User: The target is a bacterial dinitrogenase iron-molybdenum cofactor biosynthesis domain-containing protein.

Target sequence: MKIAVTATGTTPESPLDARFGRAAYFLVFDPDTKTWETVENTQNLNAAQGAGIQSAQNVIRSGARFVITGGHCGPKAFEVLRVAGVNVYSSDAPSVAEALRLFQAGELEWVESADVEGHWA

Starting minibinder: SEEEELEEETPEEEKTRKEIYESQLITADQGIRRAVKKSKDEEIKRELLSKLEAFKERVKENENRPNKKLKERIREAFYALMREAQRVVREAKQ

Folding the sequences together gives this model.
């Protein structure tokens, strides 16, 4: 099953993008072929609204069942991913390739929610 | 109204549904096994493994029954199981 990773560039050596909804790219790894596909997301980098939902749709269209993000995933984007059955993980790894290695080793943190609505009470 | 209606699916929709269930099974198995490895409480370990098996059985019983509410219930059960696994891992780090 394919794994998408937020990225600031187009190579596996690129840093993860800290912004799921405004990531410049998603690098999608296919473990069956051991190949990477670049999904451009630059139209969402500067979008005024809906960037998170559109980014989630791009991940879903890629066929990924997992996504690794370098930062926060907004509640609307997370809900779209959750309903679509895309599992979200977070990583502070320095590169997309390293984040993938940690994911495949079972060492990344599964993201249970983007809960910004229950934050302080 | 108590019975859930089966939905029509294209071959592509059926493939996607089965992939989603498979990804949940893989993720739950990994998450629970990680929590079991980190916990020192035998009762918690047994409970986690029992819940994992119950989740696997629920998916198997329903994997060929296309129904939106059933998919939602399985997803909710998946998330509840994973939250519990993560709680165990966090507590074991203390």
């Amino acid at each position: 099953m394919k794994i998408a990773v937020t990225a600031t560039g187009t190579t596996p050596e690129s840093p993860l993008d800290a912004r799921f909804g405004r990531a410049a790219y998603f690098l999608v790894f296919d473990p069956d072929t051991k190949t990477w596909e670049t999904v451009e997301n630059t139209q969402n980098l500067n979008a005024a609204q809906g960037a998170g939902i559109q980014s989630a749709q791009n991940v879903i269209r890629s066929g990924a069942r997992f996504v690794i993000t370098g930062g926060h995933c907004g509640p609307k984007a997370f809900e779209v991913l959750r309903v679509a059955g895309v599992n979200v993980y977070s990583s502070d790894a320095p590169s997309v390739a390293e984040a993938l290695r940690l994911f495949q080793a079972g060492e990344l943190e599964w993201v249970e929610s983007a809960d910004v609505e229950g934050h302080w009470a | 109204s108590e019975e859930e209606e089966l939905e029509e699916e294209t071959p592509e929709e059926e493939k996607t549904r089965k992939e989603i269930y498979e990804s949940q099974l893989i993720t739950a198995d990994q998450g629970i096994r990680r929590a079991v490895k980190k916990s020192k409480d035998e009762e918690i370990k047994r409970e986690l493994l029992s819940k994992l098996e119950a989740f696997k059985e629920r998916v198997k019983e329903n994997e060929n029954r296309p129904n939106k509410k059933l998919k939602e219930r399985i997803r909710e059960a998946f998330y509840a199981l994973m939250r519990e696994a993560q709680r165990v891992v966090r507590e074991a780090k203390q």

Advisor: All structures and binding effects discussed here are predicted by computer, not measured in a laboratory.

User: The first step puts tyrosines in place of binder Ile20 and Ser23, in helix 1. Ile20 rests against target Arg65 and Gly85, and Ser23 against target Met1, Arg65 and Phe66. Is binding diminished?

Advisor: Yes, predicted binding is greatly diminished. Tyr20 keeps only target Gly85, and Tyr23 loses target Phe66. The rings may be too bulky, though this step cannot separate their effects. The starting design remains the template, the best so far.

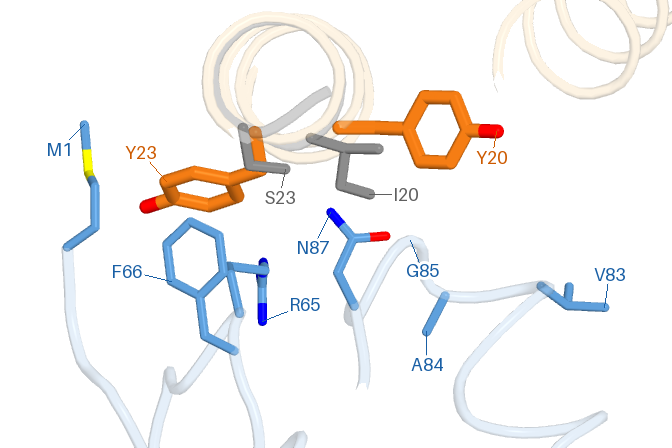
Tyrosines in place of Ile20 and Ser23 near target Met1, Arg65, Phe66 and Gly85, with old side chains gray, new ones orange and target residues blue. In every panel, a dashed line is a polar contact in that particular model; the text goes by what most predictions agree on, which may be fewer bonds.

User: Suppose asparagine stands in place of Ile20, against target Arg65 and Gly85. Would this be a poorer binder?

Advisor: Yes, a poorer one, as modelled. Asn20 still touches target Gly85 and hydrogen-bonds to Arg65 and the Ala84 backbone, but these bonds apparently cannot replace isoleucine's nonpolar fit.

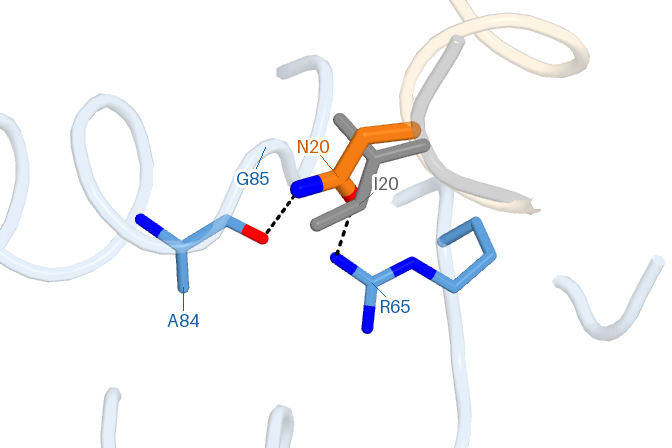
Asparagine in place of Ile20, beside target Arg65, Ala84 and Gly85.

User: What is the expected outcome of asparagine in place of binder Arg33, in helix 1, with serine in place of the binder's own Arg65, in a loop? Neither arginine steadily touches the target.

Advisor: Probably unchanged binding. The new residues make no lasting contact either, which likely explains it. Neither substitution is kept.

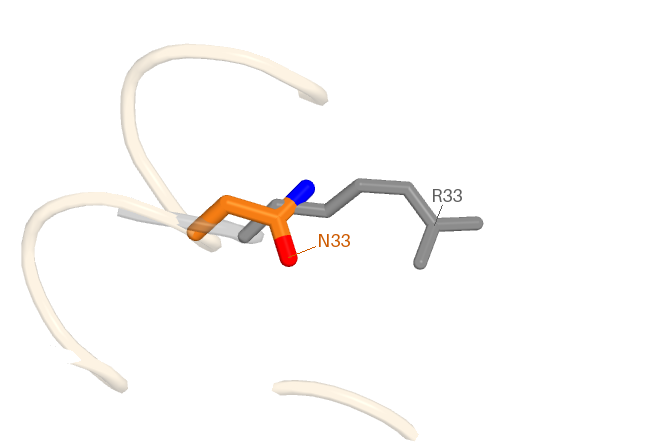
Asparagine in place of Arg33, with no target residue near enough to draw.

User: Binder Thr27, in helix 1, hydrogen-bonds to target Asn87. Is binding diminished with proline in its place?

Advisor: Yes, sharply, in the prediction. Pro27 touches target Phe66 but loses the hydrogen bond, and proline may also distort the helix. New salt bridges from binder Arg83 and Arg90 to target Glu112 and Glu109 do not compensate.

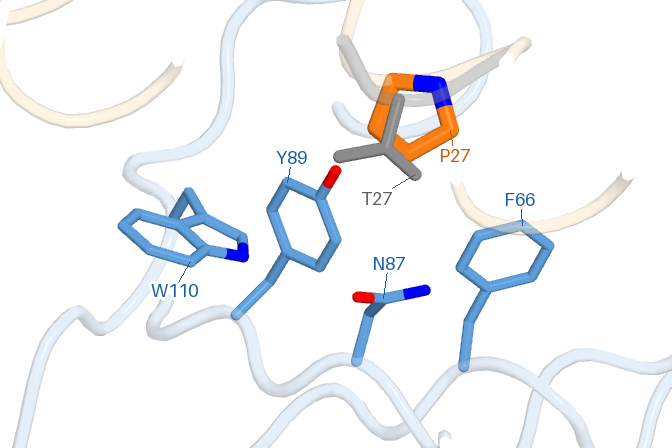
Proline in place of Thr27, near target Phe66, Asn87, Tyr89 and Trp110.

User: Suppose the binder has histidine in place of Thr27 and tyrosine in place of Gln86. Gln86, in helix 3, lies against target Trp110 and hydrogen-bonds to its backbone and to target Glu109. Would binding suffer?

Advisor: Yes, it is predicted to suffer badly. His27 contacts target Phe66, Asn87 and Tyr89, hydrogen-bonding to the last, while Tyr86 touches Trp110 without either of glutamine's bonds. The binder shifts, and its Arg75 leaves target Arg82. Crowding, lost hydrogen bonds or both could be responsible.

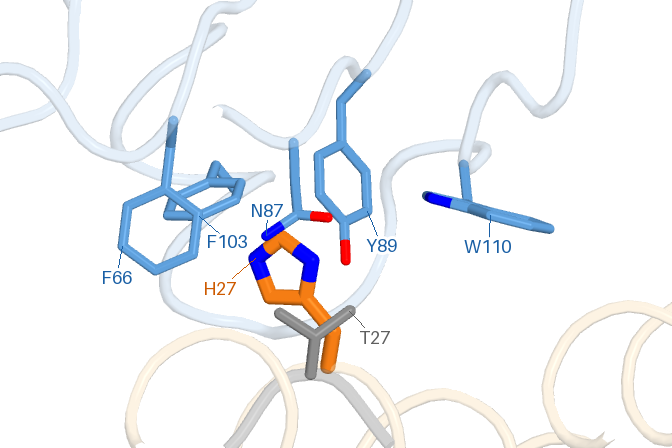
Histidine in place of Thr27, near target Phe66, Asn87 and Tyr89.

User: Binder Arg34, in helix 1, only grazes the target loop from Gly106 to Glu109. What is expected of tyrosine in its place?

Advisor: Probably diminished binding. Tyr34 brushes only target Gly106. The loop carries two glutamates, so a positive charge may help even without close contact.

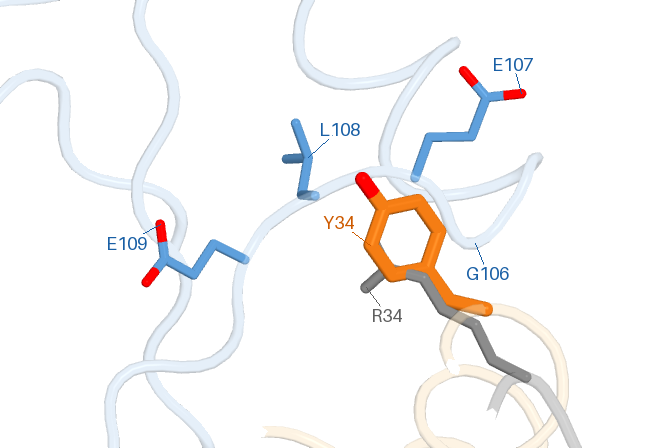
Tyrosine in place of Arg34, beside target Gly106 to Glu109.

User: Binder Tyr79, in helix 3, leans on target Arg82 and Trp110. Is binding diminished with phenylalanine in its place?

Advisor: No, predicted binding is about the same. Phe79 keeps both contacts, suggesting that the hydroxyl adds little. The template is unchanged.

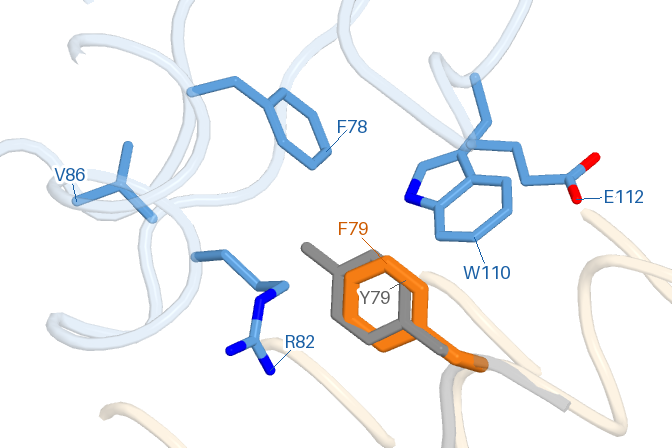
Phenylalanine in place of Tyr79, near target Arg82 and Trp110.

User: Suppose there is glutamate in place of Ile26, which meets target Met1 from helix 1, and histidine in place of Arg75, which meets target Val83 and the like-charged Arg82 from helix 3. Would the binder be poorer?

Advisor: Yes, far poorer by prediction. Glu26 only skims target Met1 and Phe66, while His75 lies against target Arg82 and hydrogen-bonds to its side chain and backbone. Placing a charge beside a nonpolar patch may outweigh any relief of repulsion, but neither substitution is isolated.

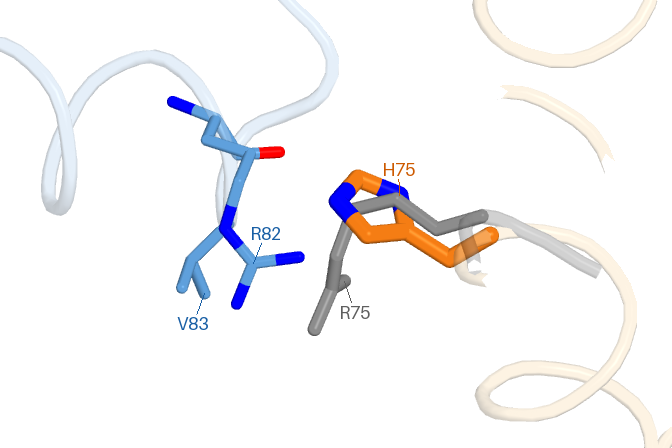
Histidine in place of Arg75, beside target Arg82 and Val83.

User: What is the expected outcome of tyrosine in place of Ser23 alone, where serine meets target Met1, Arg65 and Phe66?

Advisor: Probably much weaker binding. The binder cannot be placed reliably on the target, so there are no new contacts to interpret. The site likely needs a small residue, and this substitution could by itself account for the first step's result.

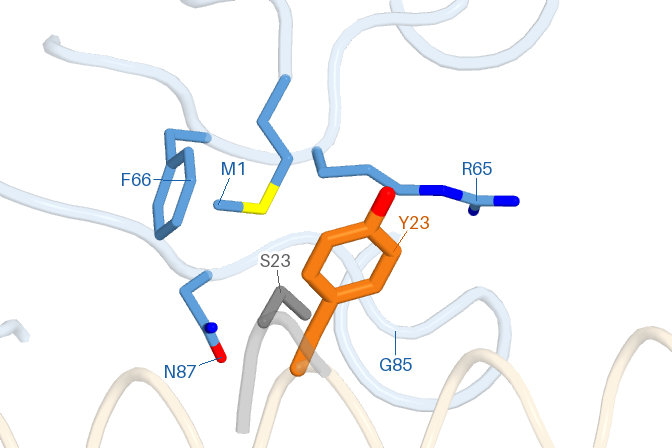
Tyrosine in place of Ser23, near target Met1, Arg65 and Phe66.

User: Is binding diminished with glutamate in place of Tyr79, the ring against target Arg82 and Trp110?

Advisor: No, it is predicted to be enhanced. Glu79 forms a salt bridge with Arg82 and still touches Trp110. Binder Thr27 now reaches Trp110 too, and binder Arg75 hydrogen-bonds to the Arg82 backbone. A negative charge plausibly suits a spot where arginines from the two proteins come close. This variant becomes the template.

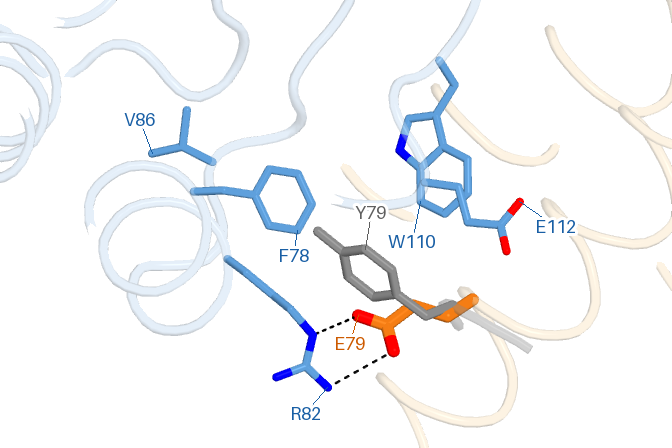
Glutamate in place of Tyr79, near target Arg82, Trp110 and Glu112.

User: Suppose this template takes arginine in place of Lys37 and lysine in place of Glu61. Lys37, in helix 1, just brushes target Glu107, and Glu61, in helix 2, has no steady target contact. Would it be a poorer binder?

Advisor: No, a better one, as computed. Arg37 forms a salt bridge with target Glu107 and hydrogen-bonds to the Gly106 backbone, while Lys61 finds no steady partner. Arginine, with its reach and multiple hydrogen-bond donors, could explain the gain, but it is not tested alone. Both substitutions enter the template.

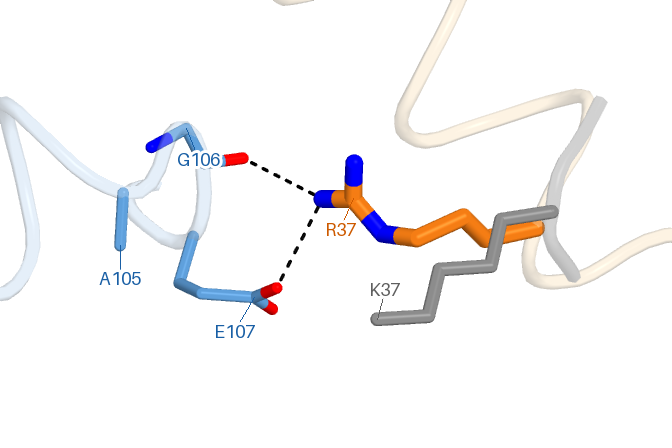
Arginine in place of Lys37, beside target Ala105, Gly106 and Glu107.

User: Binder Arg34 now rests against target Glu107. What is expected of glutamate in its place?

Advisor: Probably a large loss of binding. Glu34 hardly reaches target Gly106, binder Arg37 loses both its bonds to the loop, and binder Gln30 loses a hydrogen bond to the target's Phe103 backbone. The acidic loop likely repels the added negative charge.

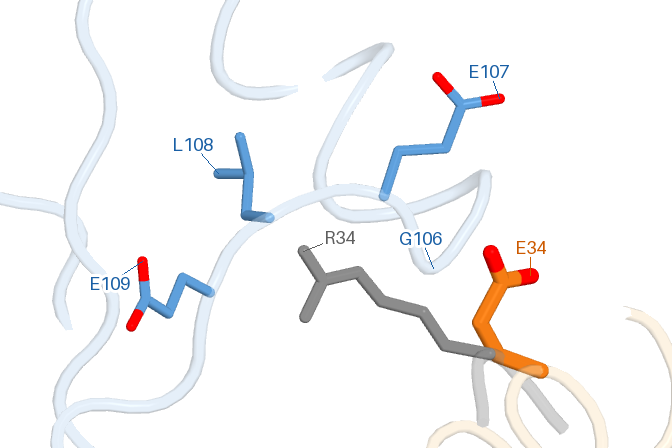
Glutamate in place of Arg34, beside target Gly106 to Glu109.

User: Binder Glu22, in helix 1, touches target Met1, and Thr27 now hydrogen-bonds to target Asn87 and Tyr89 while touching Trp110. Is binding diminished with isoleucine in place of Glu22 and leucine in place of Thr27?

Advisor: Yes, modelled binding falls steeply. Ile22 keeps Met1, while Leu27 contacts target Phe66, Asn87, Tyr89 and Phe103 without hydrogen bonds. Binder Ser23, Ile26 and Gln30 lose their respective links to target Asn87, Phe66 and Phe103, although Arg34 gains a salt bridge with target Glu107. Leucine's bulk and missing hydroxyl are plausible causes, but Ile22 may contribute.

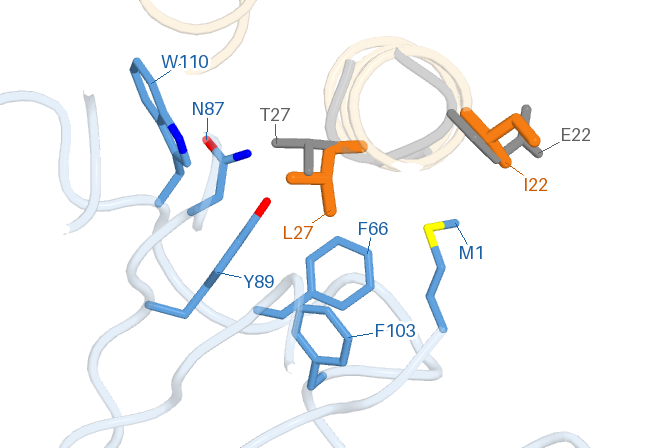
Isoleucine in place of Glu22 and leucine in place of Thr27, near target Met1, Phe66, Asn87 and Tyr89.

User: Suppose methionine stands in place of Glu22, against target Met1, and tyrosine in place of Arg34, against target Glu107. Would the binder be poorer?

Advisor: Yes, it is expected to be much poorer. Met22 keeps Met1, but Tyr34 only grazes target Gly106, and binder Arg37 again loses both loop bonds. Tyr34 alone is unfavorable in the starting design, so losing Arg34 likely explains at least part of this.

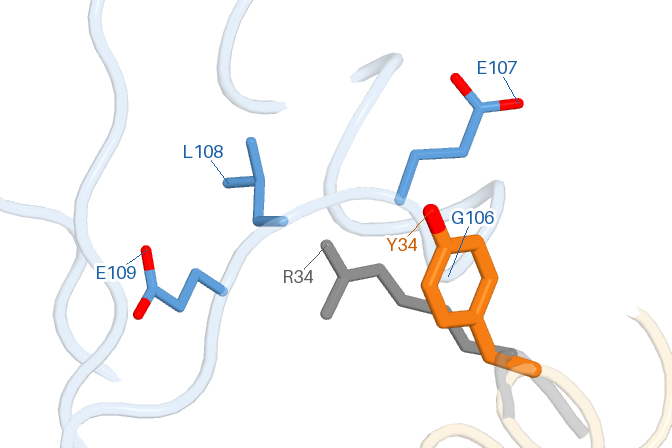
Tyrosine in place of Arg34, near target Gly106, Glu107, Leu108 and Glu109.

User: What is the expected outcome of serine in place of Thr27, which bonds to target Asn87 and Tyr89 and touches Trp110?

Advisor: Probably improved binding. Ser27 keeps both hydrogen bonds and gives up the Trp110 contact. Binder Ser23 now bonds to Asn87 through its backbone instead of its side chain. Dropping the methyl group while keeping the hydroxyl may let the helix settle more comfortably. Ser27 joins the template.

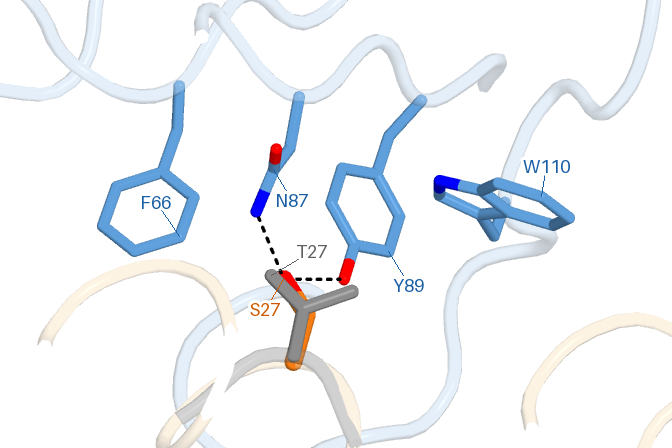
Serine in place of Thr27, near target Phe66, Asn87, Tyr89 and Trp110.

User: Is binding diminished with lysine in place of Ser27, the hydrogen-bond partner of target Asn87 and Tyr89?

Advisor: Yes, greatly, according to the prediction. Lys27 loses both bonds, lying along target Phe66, Tyr89 and Phe103 and bonding to the Phe103 backbone. Binder Ser23 loses its bond to Asn87, Ile26 leaves Phe66, and Gln30 switches from the target's Phe103 backbone to that of Gln104. Binder Arg34 gains a salt bridge with target Glu107, but the long lysine seems to unseat its neighbors.

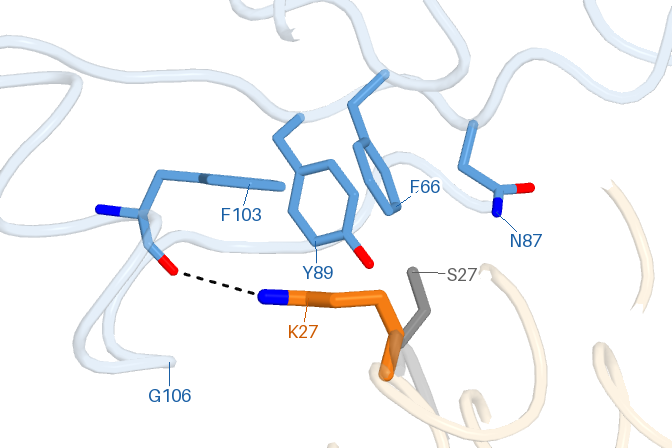
Lysine in place of Ser27, near target Phe66, Asn87, Tyr89 and Phe103.

User: Suppose arginine stands in place of Lys68, a helix 3 residue with no lasting target contact. Would the binder be poorer?

Advisor: No, it is predicted to be about as good as before, presumably because Arg68 also stays out of the interface. The template keeps lysine.

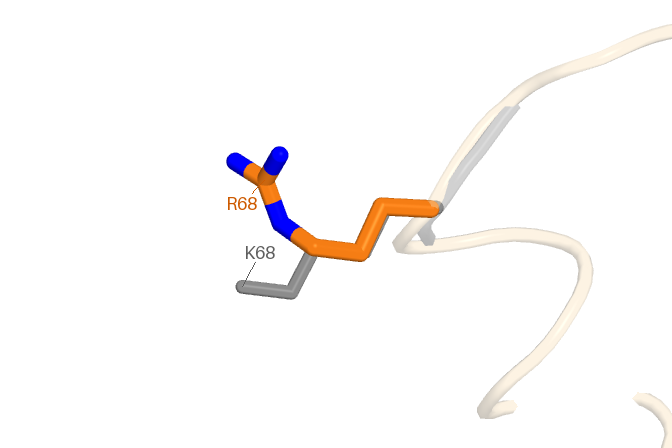
Arginine in place of Lys68, with no target residue near enough to draw.

User: Binder Glu79 forms a salt bridge with target Arg82 and touches Trp110. What is expected of aspartate in its place?

Advisor: Probably unchanged binding. The shorter Asp79 keeps Trp110 but loses the bridge, and binder Ile20 leaves target Arg65. Meanwhile, binder Arg83 gains a salt bridge with target Glu112, and Arg34 and Arg37 bond to the target backbone at Glu107 and Ala105. These changes may cancel out, or negative charge may matter more than the particular bridge. Glu79 stays.

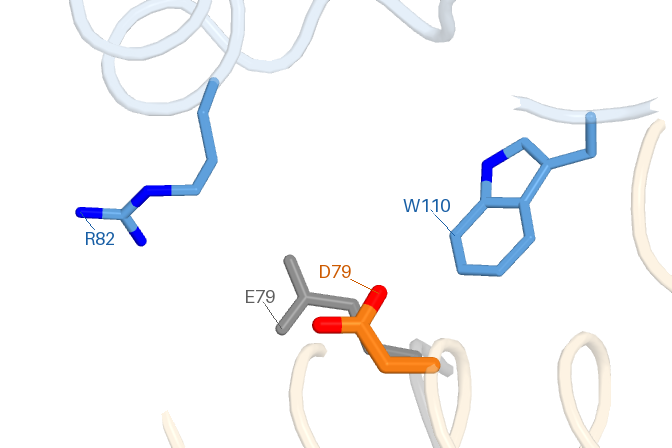
Aspartate in place of Glu79, beside target Arg82 and Trp110.

User: Which design is best overall?

Advisor: The current template, which is predicted to bind far better than the start and has a confidently modelled interface. It carries serine in place of Thr27, arginine in place of Lys37, lysine in place of Glu61 and glutamate in place of Tyr79.

Final sequence: SEEEELEEETPEEEKTRKEIYESQLISADQGIRRAVRKSKDEEIKRELLSKLEAFKERVKKNENRPNKKLKERIREAFEALMREAQRVVREAKQ

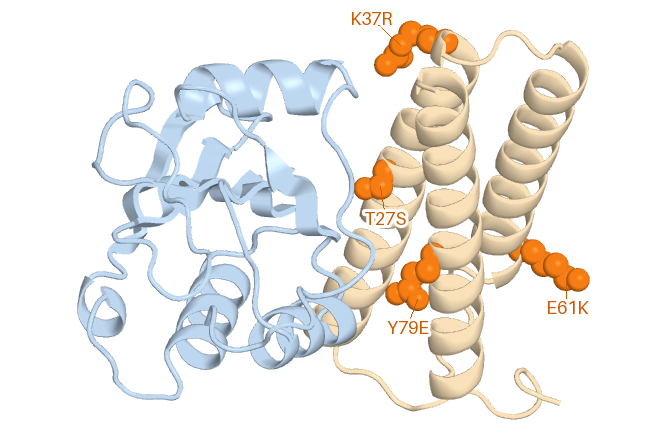
The whole final complex, with the target pale blue, the binder pale orange and side chains that differ from the start as orange spheres.

User: What does this target want from a binder?

Advisor: Along helix 1, the predictions favor small residues at binder positions 23 and 27, with a hydroxyl at 27 for target Asn87 and Tyr89. Nonpolar residues flank them: Ile20 against target Arg65 and Gly85 and, on less direct evidence, Ile26 against target Phe66. Further along, they favor arginine at 34 and probably 37, facing the target's acidic loop around Glu107.

On helix 3, they favor an acidic residue at 79, near target Arg82. Binder Phe78, Met82 and Gln86 gather around target Trp110 in the model, though none is varied alone.

The predictions argue against a bulky ring at 23, proline or large side chains at 27, asparagine at 20 and loss of the positive charge at 34. Substitutions away from the interface, at binder positions 33, 65 and 68, appear to matter little, and extra contacts do not ensure better predicted binding when a side chain disturbs its neighbors.